Target, fluoroacetyl-CoA thioesterase from Actinomycetes: MVRISESAVHARSEWVVEPDDCASRWGNTGLEVLSTPAILGRMEKLCADALAGHLDDGEMTVGVEAVLHHRAPTPVGARVRYRVHADRVDRKIRFDFEVHDSAGTLVCDGTHLRAVIEVAGFQAKVSALAVR

Starting binder, a nanobody: DVQLVESGGGLVQPGGSLRLSCAASGFTISSYIMGWFRQAPGKEREFIGAIFKGFNYWFYAVSVKGRFTISRDNSKNTLYLQMNSLRPEDTAVYYCAASRSLRYFNSAKYDYWGQGTLVTVSS

A model of the two together, with the target as the first chain:
């Protein structure tokens, strides 16, 4: 059963950029900078965890859409802060997000859409799609 | 035995600041989601904010965003709430709580609660 909340959701995370977060993981040798996929992963997990606090047992969210504007490079060792917010929690939740470095530089921003699902029902649908 | 003990409440004027502490014993706070709640007279208990069991995640109620900051000191096993720009509507008993559940917004999912500390914001 999906519970709809009118509460706004705000969440923040902070990370130091590690080599595993960098474009070199994707075959780009040379300068070690925070990759767009790593930003996506950390932003998505933050949104998912923020929503989990508002859901009932047996519910989760799945990602539907992400839009990222990667605006500035960030080197290994730099500290970055992710911020996400949604004005209300509903069956579909649209987040705005921003990523800043310690100097206040806007590294990345965008939006992310998530949908609430019932875990058991979703697993059953996935199982029905398995191996033929 | 598990205990959470809040301290640092008191009387403060509007616009003032106050820092609450929550000392934990019998468990390690870094292994739990740690939250702050408050309850004003005649009202339901209200979520203020939470910090996840890692060092990296914070969640705040909109009513306190930008004014309140949650922190912790794992070496002292202590959770803190820094409250700035206090308003009369912040008057409440403030509770710290610990949960293993990702349902940080739901007070029923918290396993351990402190006894509370009174904060009064008044002239």
């Amino acid at each position: 059963m999906v519970r709809i909340s009118e509460s706004a959701v705000h969440a923040r995370s902070e990370w130091v950029v590690e080599p595993d977060d960098c474009a070199s993981r994707w075959g780009n040798t040379g300068l070690e900078v925070l990759s767009t996929p790593a930003i996506l992963g950390r932003m998505e997990k933050l949104c998912a965890d923020a929503l989990a606090g508002h859901l009932d047992d047996g519910e989760m969210t799945v990602g539907v859409e992400a839009v990222l504007h990667h605006r500035a490079p960030t080197p290994v060792g730099a500290r970055v802060r992710y911020r996400v917010h949604a004005d209300r929690v509903d069956r579909k939740i649209r987040f705005d997000f921003e990523v800043h470095d310690s100097a206040g530089t806007l590294v990345c921003d965008g939006t992310h859409l998530r949908a609430v699902i019932e875990v058991a029902g979703f697993q059953a649908k996935v199982s029905a799609l398995a191996v033929r | 035995d598990v205990q959470l003990v809040e301290s640092g409440g008191g009387l403060v004027q509007p616009g003032g600041s106050l820092r609450l502490s929550c000392a934990a014993s019998g468990f390690t706070i870094s292994s739990y989601i740690m939250g702050w709640f408050r309850q004003a007279p005649g009202k339901e208990r209200e979520f203020i904010g939470a910090i996840f069991k890692g060092f990296n995640y914070w969640f705040y109620a909109v009513s306190v965003k930008g004014r309140f900051t949650i922190s912790r000191d794992n070496s002292k096993n202590t959770l803190y709430l820094q409250m700035n720009s206090l308003r009369p509507e912040d008057t409440a008993v403030y509770y710290c709580a610990a949960s293993r559940s990702l349902r940080y917004f739901n007070s029923a999912k918290y396993d351990y609660w402190g006894q509370g500390t009174l904060v009064t914001v008044s002239s």

The binder's CDR2 loop pairs with the target strand spanning H10 to W15 and rests against the helix carrying L46, D49 and A50. CDR3 covers the end of that helix, A52 to H54, and the loop around D57. Numbering is sequential along each chain, with no antibody scheme. All structures and effects on binding are computed predictions, not measurements.

## Round 1

Q: Would N to Q at binder position 106 make the binder better?

A: Probably not; it looks worse, so the starting design remains the template, the best design so far. N106 only grazes target G53. Glutamine is one carbon longer, but the variant cannot be placed reliably, and so faint a contact does not explain the loss.

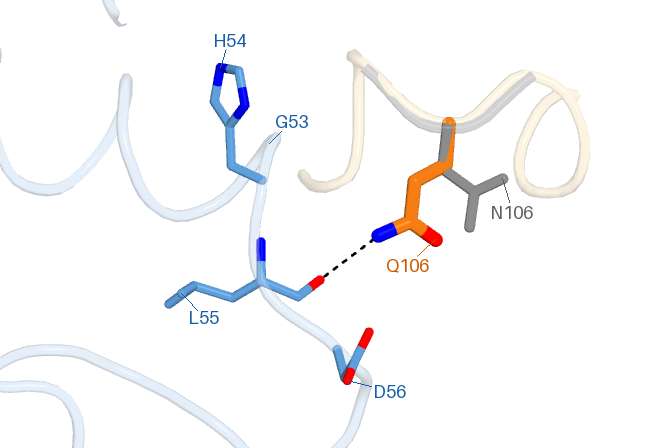
N to Q at position 106 near target G53 to D56, with the old side chain gray, the new one orange and target residues blue. Throughout, dashed lines are the polar contacts of just the one model drawn; the text goes by what most predictions agree on, which may be fewer bonds.

## Round 2

Q: How is binding affected by L to I at position 102?

A: Positively, the prediction says, and the change enters the template. In CDR3, L102 makes a backbone hydrogen bond with target G53, whereas I102 rests against target A52. Branching closer to the backbone may suit that small alanine.

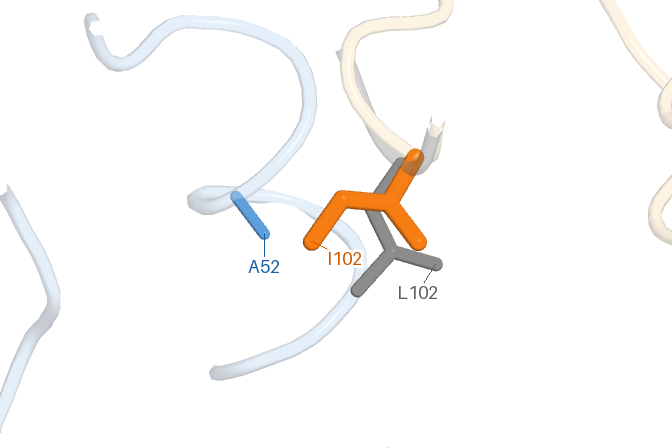
L to I at position 102, beside target A52.

## Round 3

Q: Is Y to H at position 104 an improvement over the template?

A: No, it's predicted to be a large step backward. Y104 covers target A50 and G53 and hydrogen-bonds to the A50 backbone. The variant has no dependable pose; histidine may be too short and polar to fill both roles.

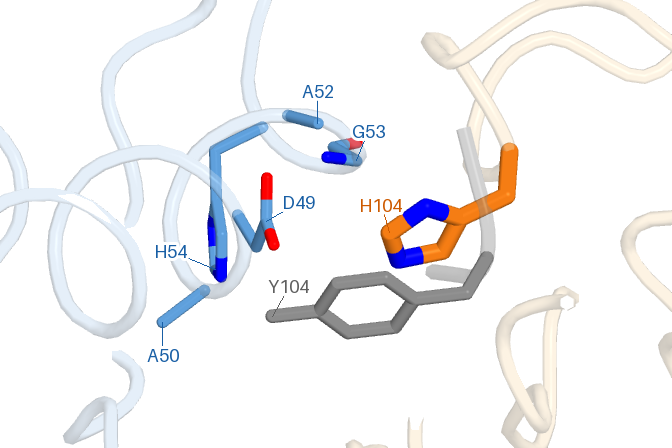
Y to H at position 104, with target A50 and G53.

## Round 4

Q: Consider R to S at position 103. Does it raise, lower or preserve binding?

A: It sharply lowers predicted binding. R103 hydrogen-bonds to the target backbone at A52, L55 and D56, lies against L55 and forms a salt bridge with D57. Serine lacks the reach and charge, which probably explains why the variant finds no convincing fit.

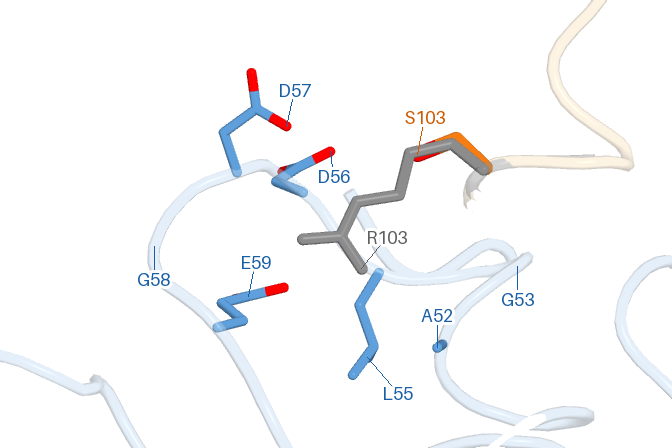
R to S at position 103, overlaid on the template's pose near target L55 to E59.

## Round 5

Q: Would F to V at position 105 make the binder better?

A: Probably, yes, and V105 joins the template. It keeps the backbone hydrogen bond with target G53 and the contact with H54, and now also nestles against G53. A compact side chain may sit closer to this helix end.

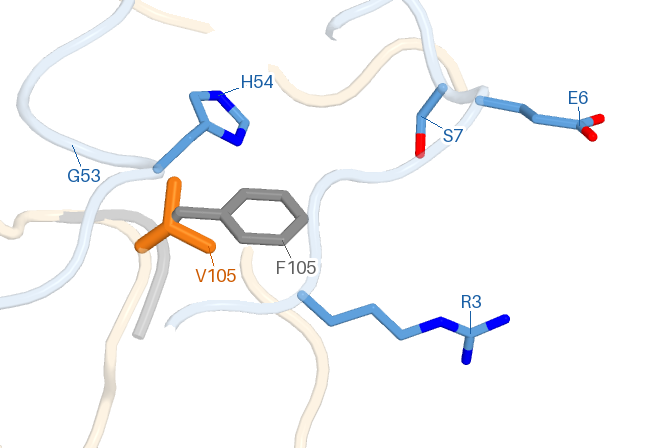
F to V at position 105, with target G53 and H54.

## Round 6

Q: How is binding affected by Y to W at position 57 with V to F at position 105?

A: Very negatively, by prediction, and the pose becomes uncertain. Y57 lies between target strand and helix, touching S13, W15 and L46, where tryptophan may be too bulky. Restoring F105 also undoes a gain, so the blame cannot be assigned.

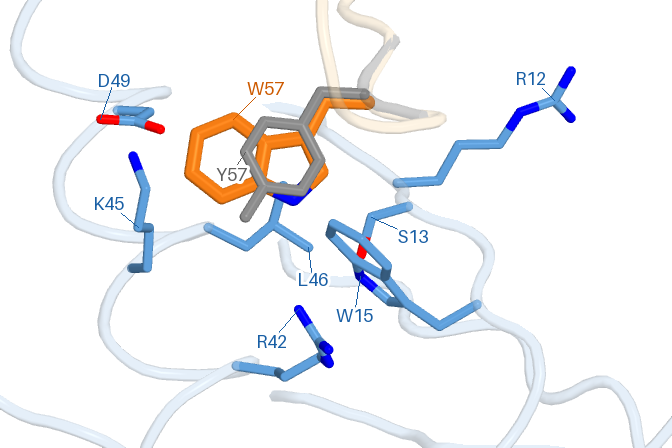
Y to W at position 57, overlaid on the template's pose near target S13, W15 and L46.

## Round 7

Q: Is R to K at position 103 an improvement over the template?

A: No, it's a major step backward in modelled binding. Lysine hydrogen-bonds to the target backbone at A52, L55 and D56, but loses the D57 salt bridge, the E59 backbone bond and the L55 packing. Charge alone seems insufficient: arginine's broad, flat tip can engage more partners at once.

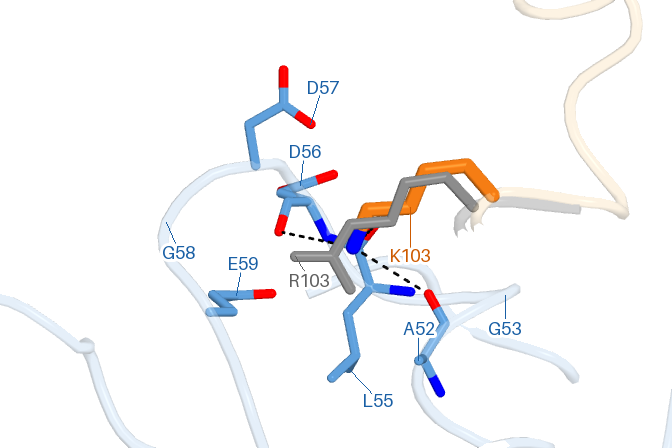
R to K at position 103, with target A52 and L55 to E59.

## Round 8

Q: Consider W to R at position 58 with Y to M at position 104. Do they raise, lower or preserve binding?

A: They greatly lower expected binding, leaving no trustworthy pose. W58 pairs its backbone with target R12 and lies across R12, S13 and E14. Arginine might be repelled by R12, while methionine cannot supply Y104's hydroxyl. Either could be responsible.

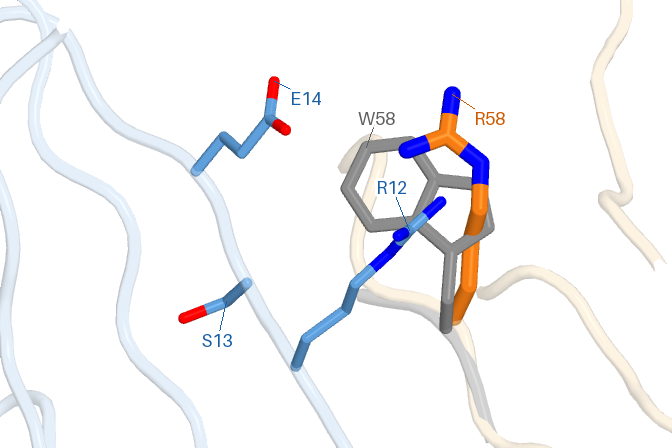
W to R at position 58, overlaid on the template's pose beside target R12 to E14.

## Round 9

Q: Would Y to T at position 104 with V to L at position 105 make the binder better?

A: Probably not; it looks far worse and cannot be placed with confidence. Y104 and V105 together cover target A50, G53 and H54. Shortening one and lengthening the other may spoil that fit.

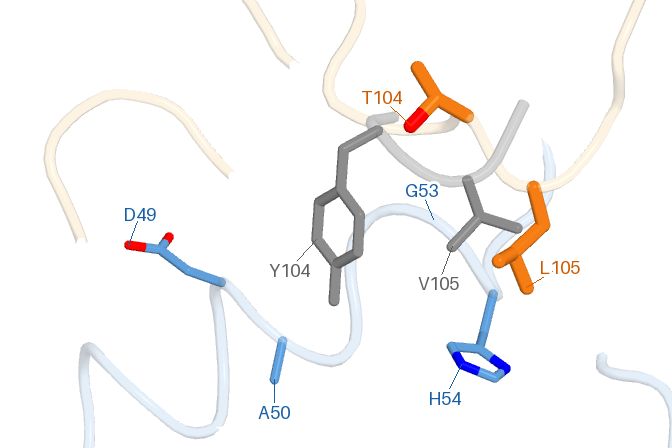
Y to T at position 104 and V to L at position 105, with target A50, G53 and H54.

## Round 10

Q: How is binding affected by Y to T at position 104 alone?

A: Very negatively in the prediction, again without a reliable pose, so this change is damaging even without L105. Threonine has a hydroxyl, but probably cannot reach the target's A50 backbone or cover G53 as the ring does.

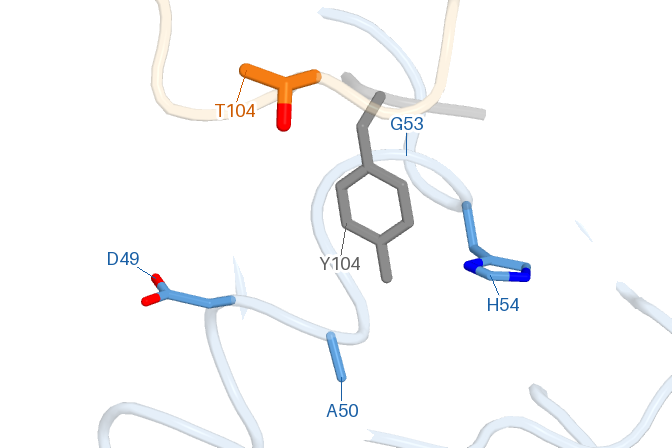
Y to T at position 104, with target A50 and G53.

## Round 11

Q: Is W to I at position 58 with F to S at position 59 an improvement over the template?

A: No, it's a large predicted setback, with no settled pose. W58 covers the target strand, while F59 spans target A11, D49 and A50. Removing both rings likely strips away much of CDR2's packing, though their shares are unknown.

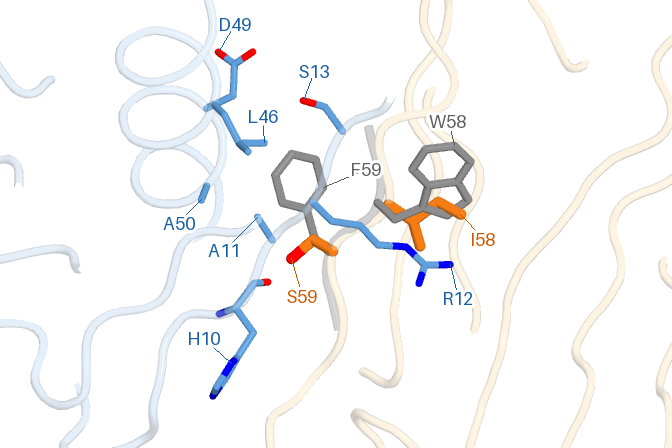
W to I at position 58 and F to S at position 59, overlaid on the template's pose near target A11, R12 and A50.

## Round 12

Q: Consider R to Y at position 103 with Y to F at position 104. Do they raise, lower or preserve binding?

A: They lower computed binding steeply, and the binder's placement is unclear. Tyrosine cannot replace the salt bridge to target D57, and phenylalanine has no hydroxyl for target A50. Either loss could matter.

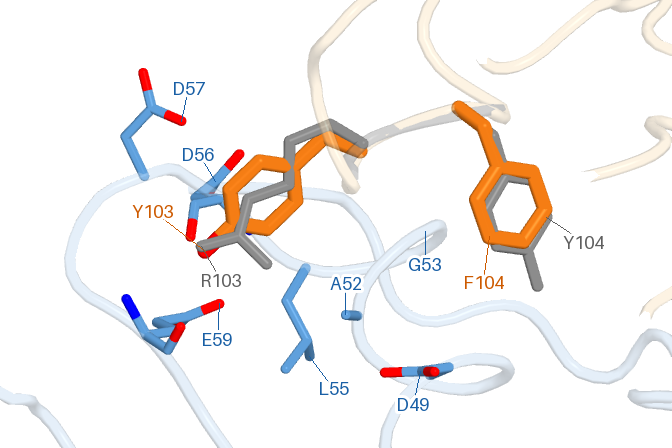
R to Y at position 103 and Y to F at position 104, overlaid on the template's pose near target G53 and D57.

## Round 13

Q: Would N to H at position 56 with F to M at position 59 make the binder better?

A: Probably, yes, and both are carried forward. H56 keeps the hydrogen bonds to target E14's backbone and adds contact with W15. M59 touches target A11, D49 and A50 as F59 did, perhaps fitting more flexibly. Binder K65 loses its hydrogen bond to target H10. Neither change can claim the gain alone.

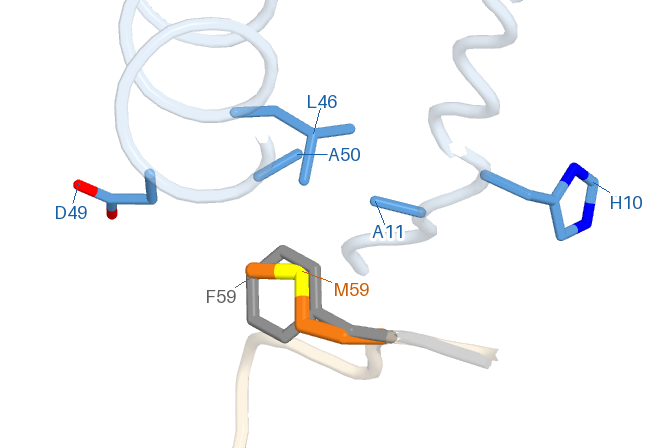
F to M at position 59, with target A11, D49 and A50.

## Round 14

Q: How is binding affected by F to G at position 55 with H to N at position 56?

A: Positively, as modelled, and this becomes the template. Position 55 has no lasting target contact either way, and N56 meets target E14 and W15 just as H56 does. The contacts do not explain the gain, though glycine might ease the CDR2 turn.

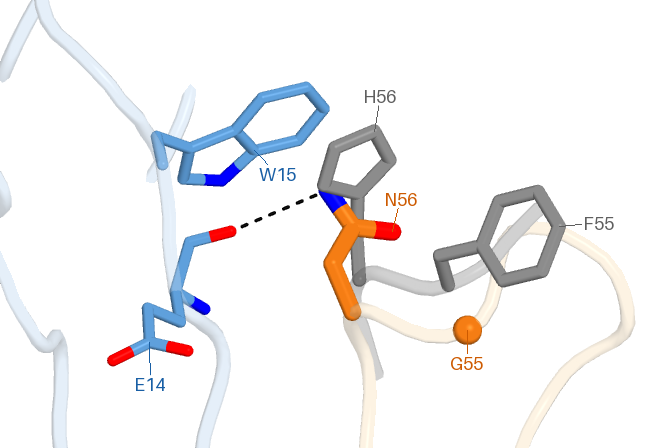
F to G at position 55 and H to N at position 56, with target E14 and W15.

## Round 15

Q: Is Y to W at position 57 with Y to F at position 104 an improvement over the template?

A: No, it's predicted to be far worse. W57 trades target S13 and W15 for A11 and A50, while F104 keeps G53 but loses A50 entirely. Binder F52 and M59 both lose target D49. New contacts from binder M59, R103 and V105 to target H54, D56 and G53, respectively, apparently do not compensate. Either change could drive this rearrangement.

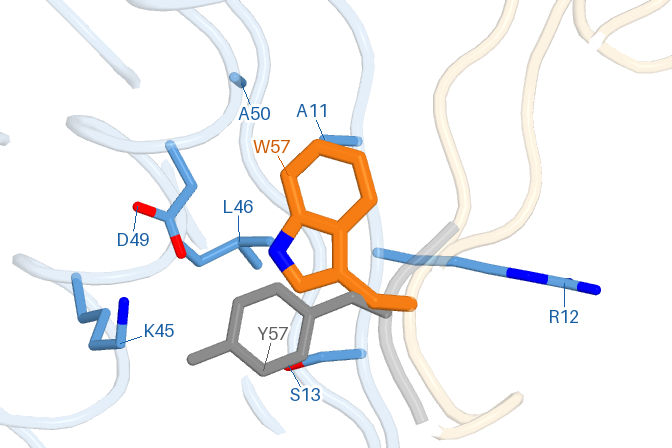
Y to W at position 57, with target A11, L46, D49 and A50.

## Round 16

Q: Consider R to Y at position 103 with N to Y at position 106. Do they raise, lower or preserve binding?

A: They lower predicted binding severely, and no credible pose emerges. Losing arginine's hold around target D57 is a likely cause, given rounds 4 and 7, but a bulky Y106 near target G53 may contribute.

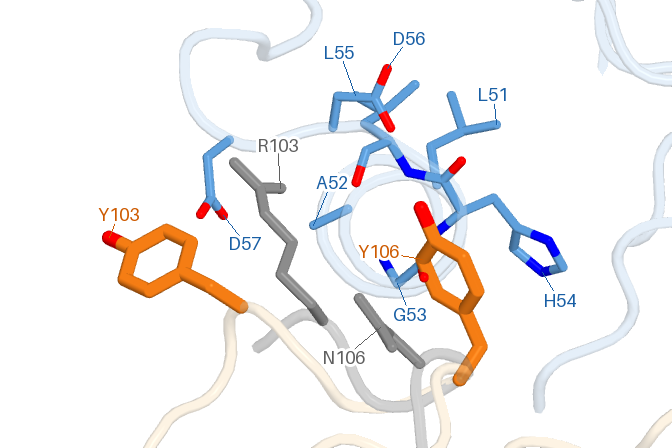
R to Y at position 103 and N to Y at position 106, overlaid on the template's pose near target G53 to D57.

## Round 17

Q: Would F to K at position 52 with M to V at position 59 make the binder better?

A: Probably not; it looks much worse. K52 swaps packing against target D49 for a salt bridge, and binder V105 gains a backbone bond to target G53. However, the shorter V59 reaches only target A11, losing D49 and A50. Lost packing may outweigh the new bonds, though neither change is tested alone.

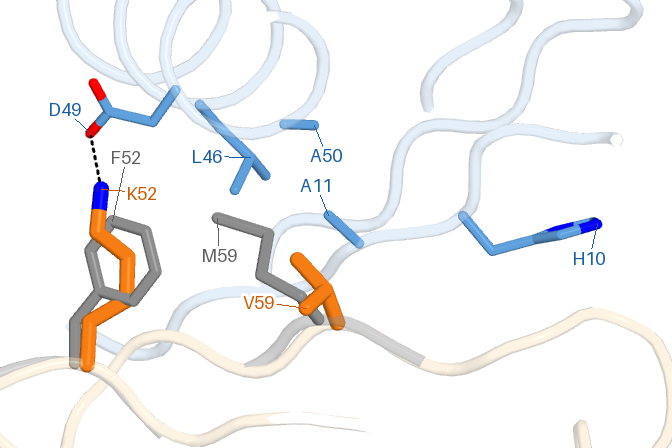
F to K at position 52 and M to V at position 59, with target A11, D49 and A50.

## What the target wants

The best design, from round 14, is predicted to bind far better than the start, with a confidently modelled interface. It carries F to G at position 55, F to M at 59, L to I at 102 and F to V at 105.

Its sequence: DVQLVESGGGLVQPGGSLRLSCAASGFTISSYIMGWFRQAPGKEREFIGAIFKGGNYWMYAVSVKGRFTISRDNSKNTLYLQMNSLRPEDTAVYYCAASRSIRYVNSAKYDYWGQGTLVTVSS

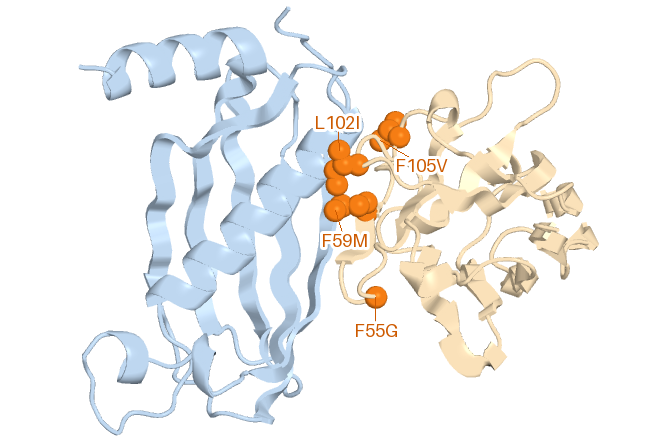
The final complex, with the target pale blue, the binder pale orange and side chains that differ from the start as orange spheres.

In CDR3, the predictions favor arginine at 103 for the target's loop backbone and D57, and tyrosine at 104 for target A50 and G53. Compact, branched I102 and V105 suit the helix end, and asparagine beats glutamine at 106.

In CDR2, they favor N56 and W58 pairing with the target strand, aromatic F52 and Y57 against the helix, and a long hydrophobic side chain at 59 spanning both. These preferences, like G55, are less certain because CDR2 changes are only tested in pairs.

The predictions argue against replacing R103 or Y104, even with similar residues, and more tentatively against enlarging Y57, shrinking 58 or 59, or trading packing at target D49 for a charge pair.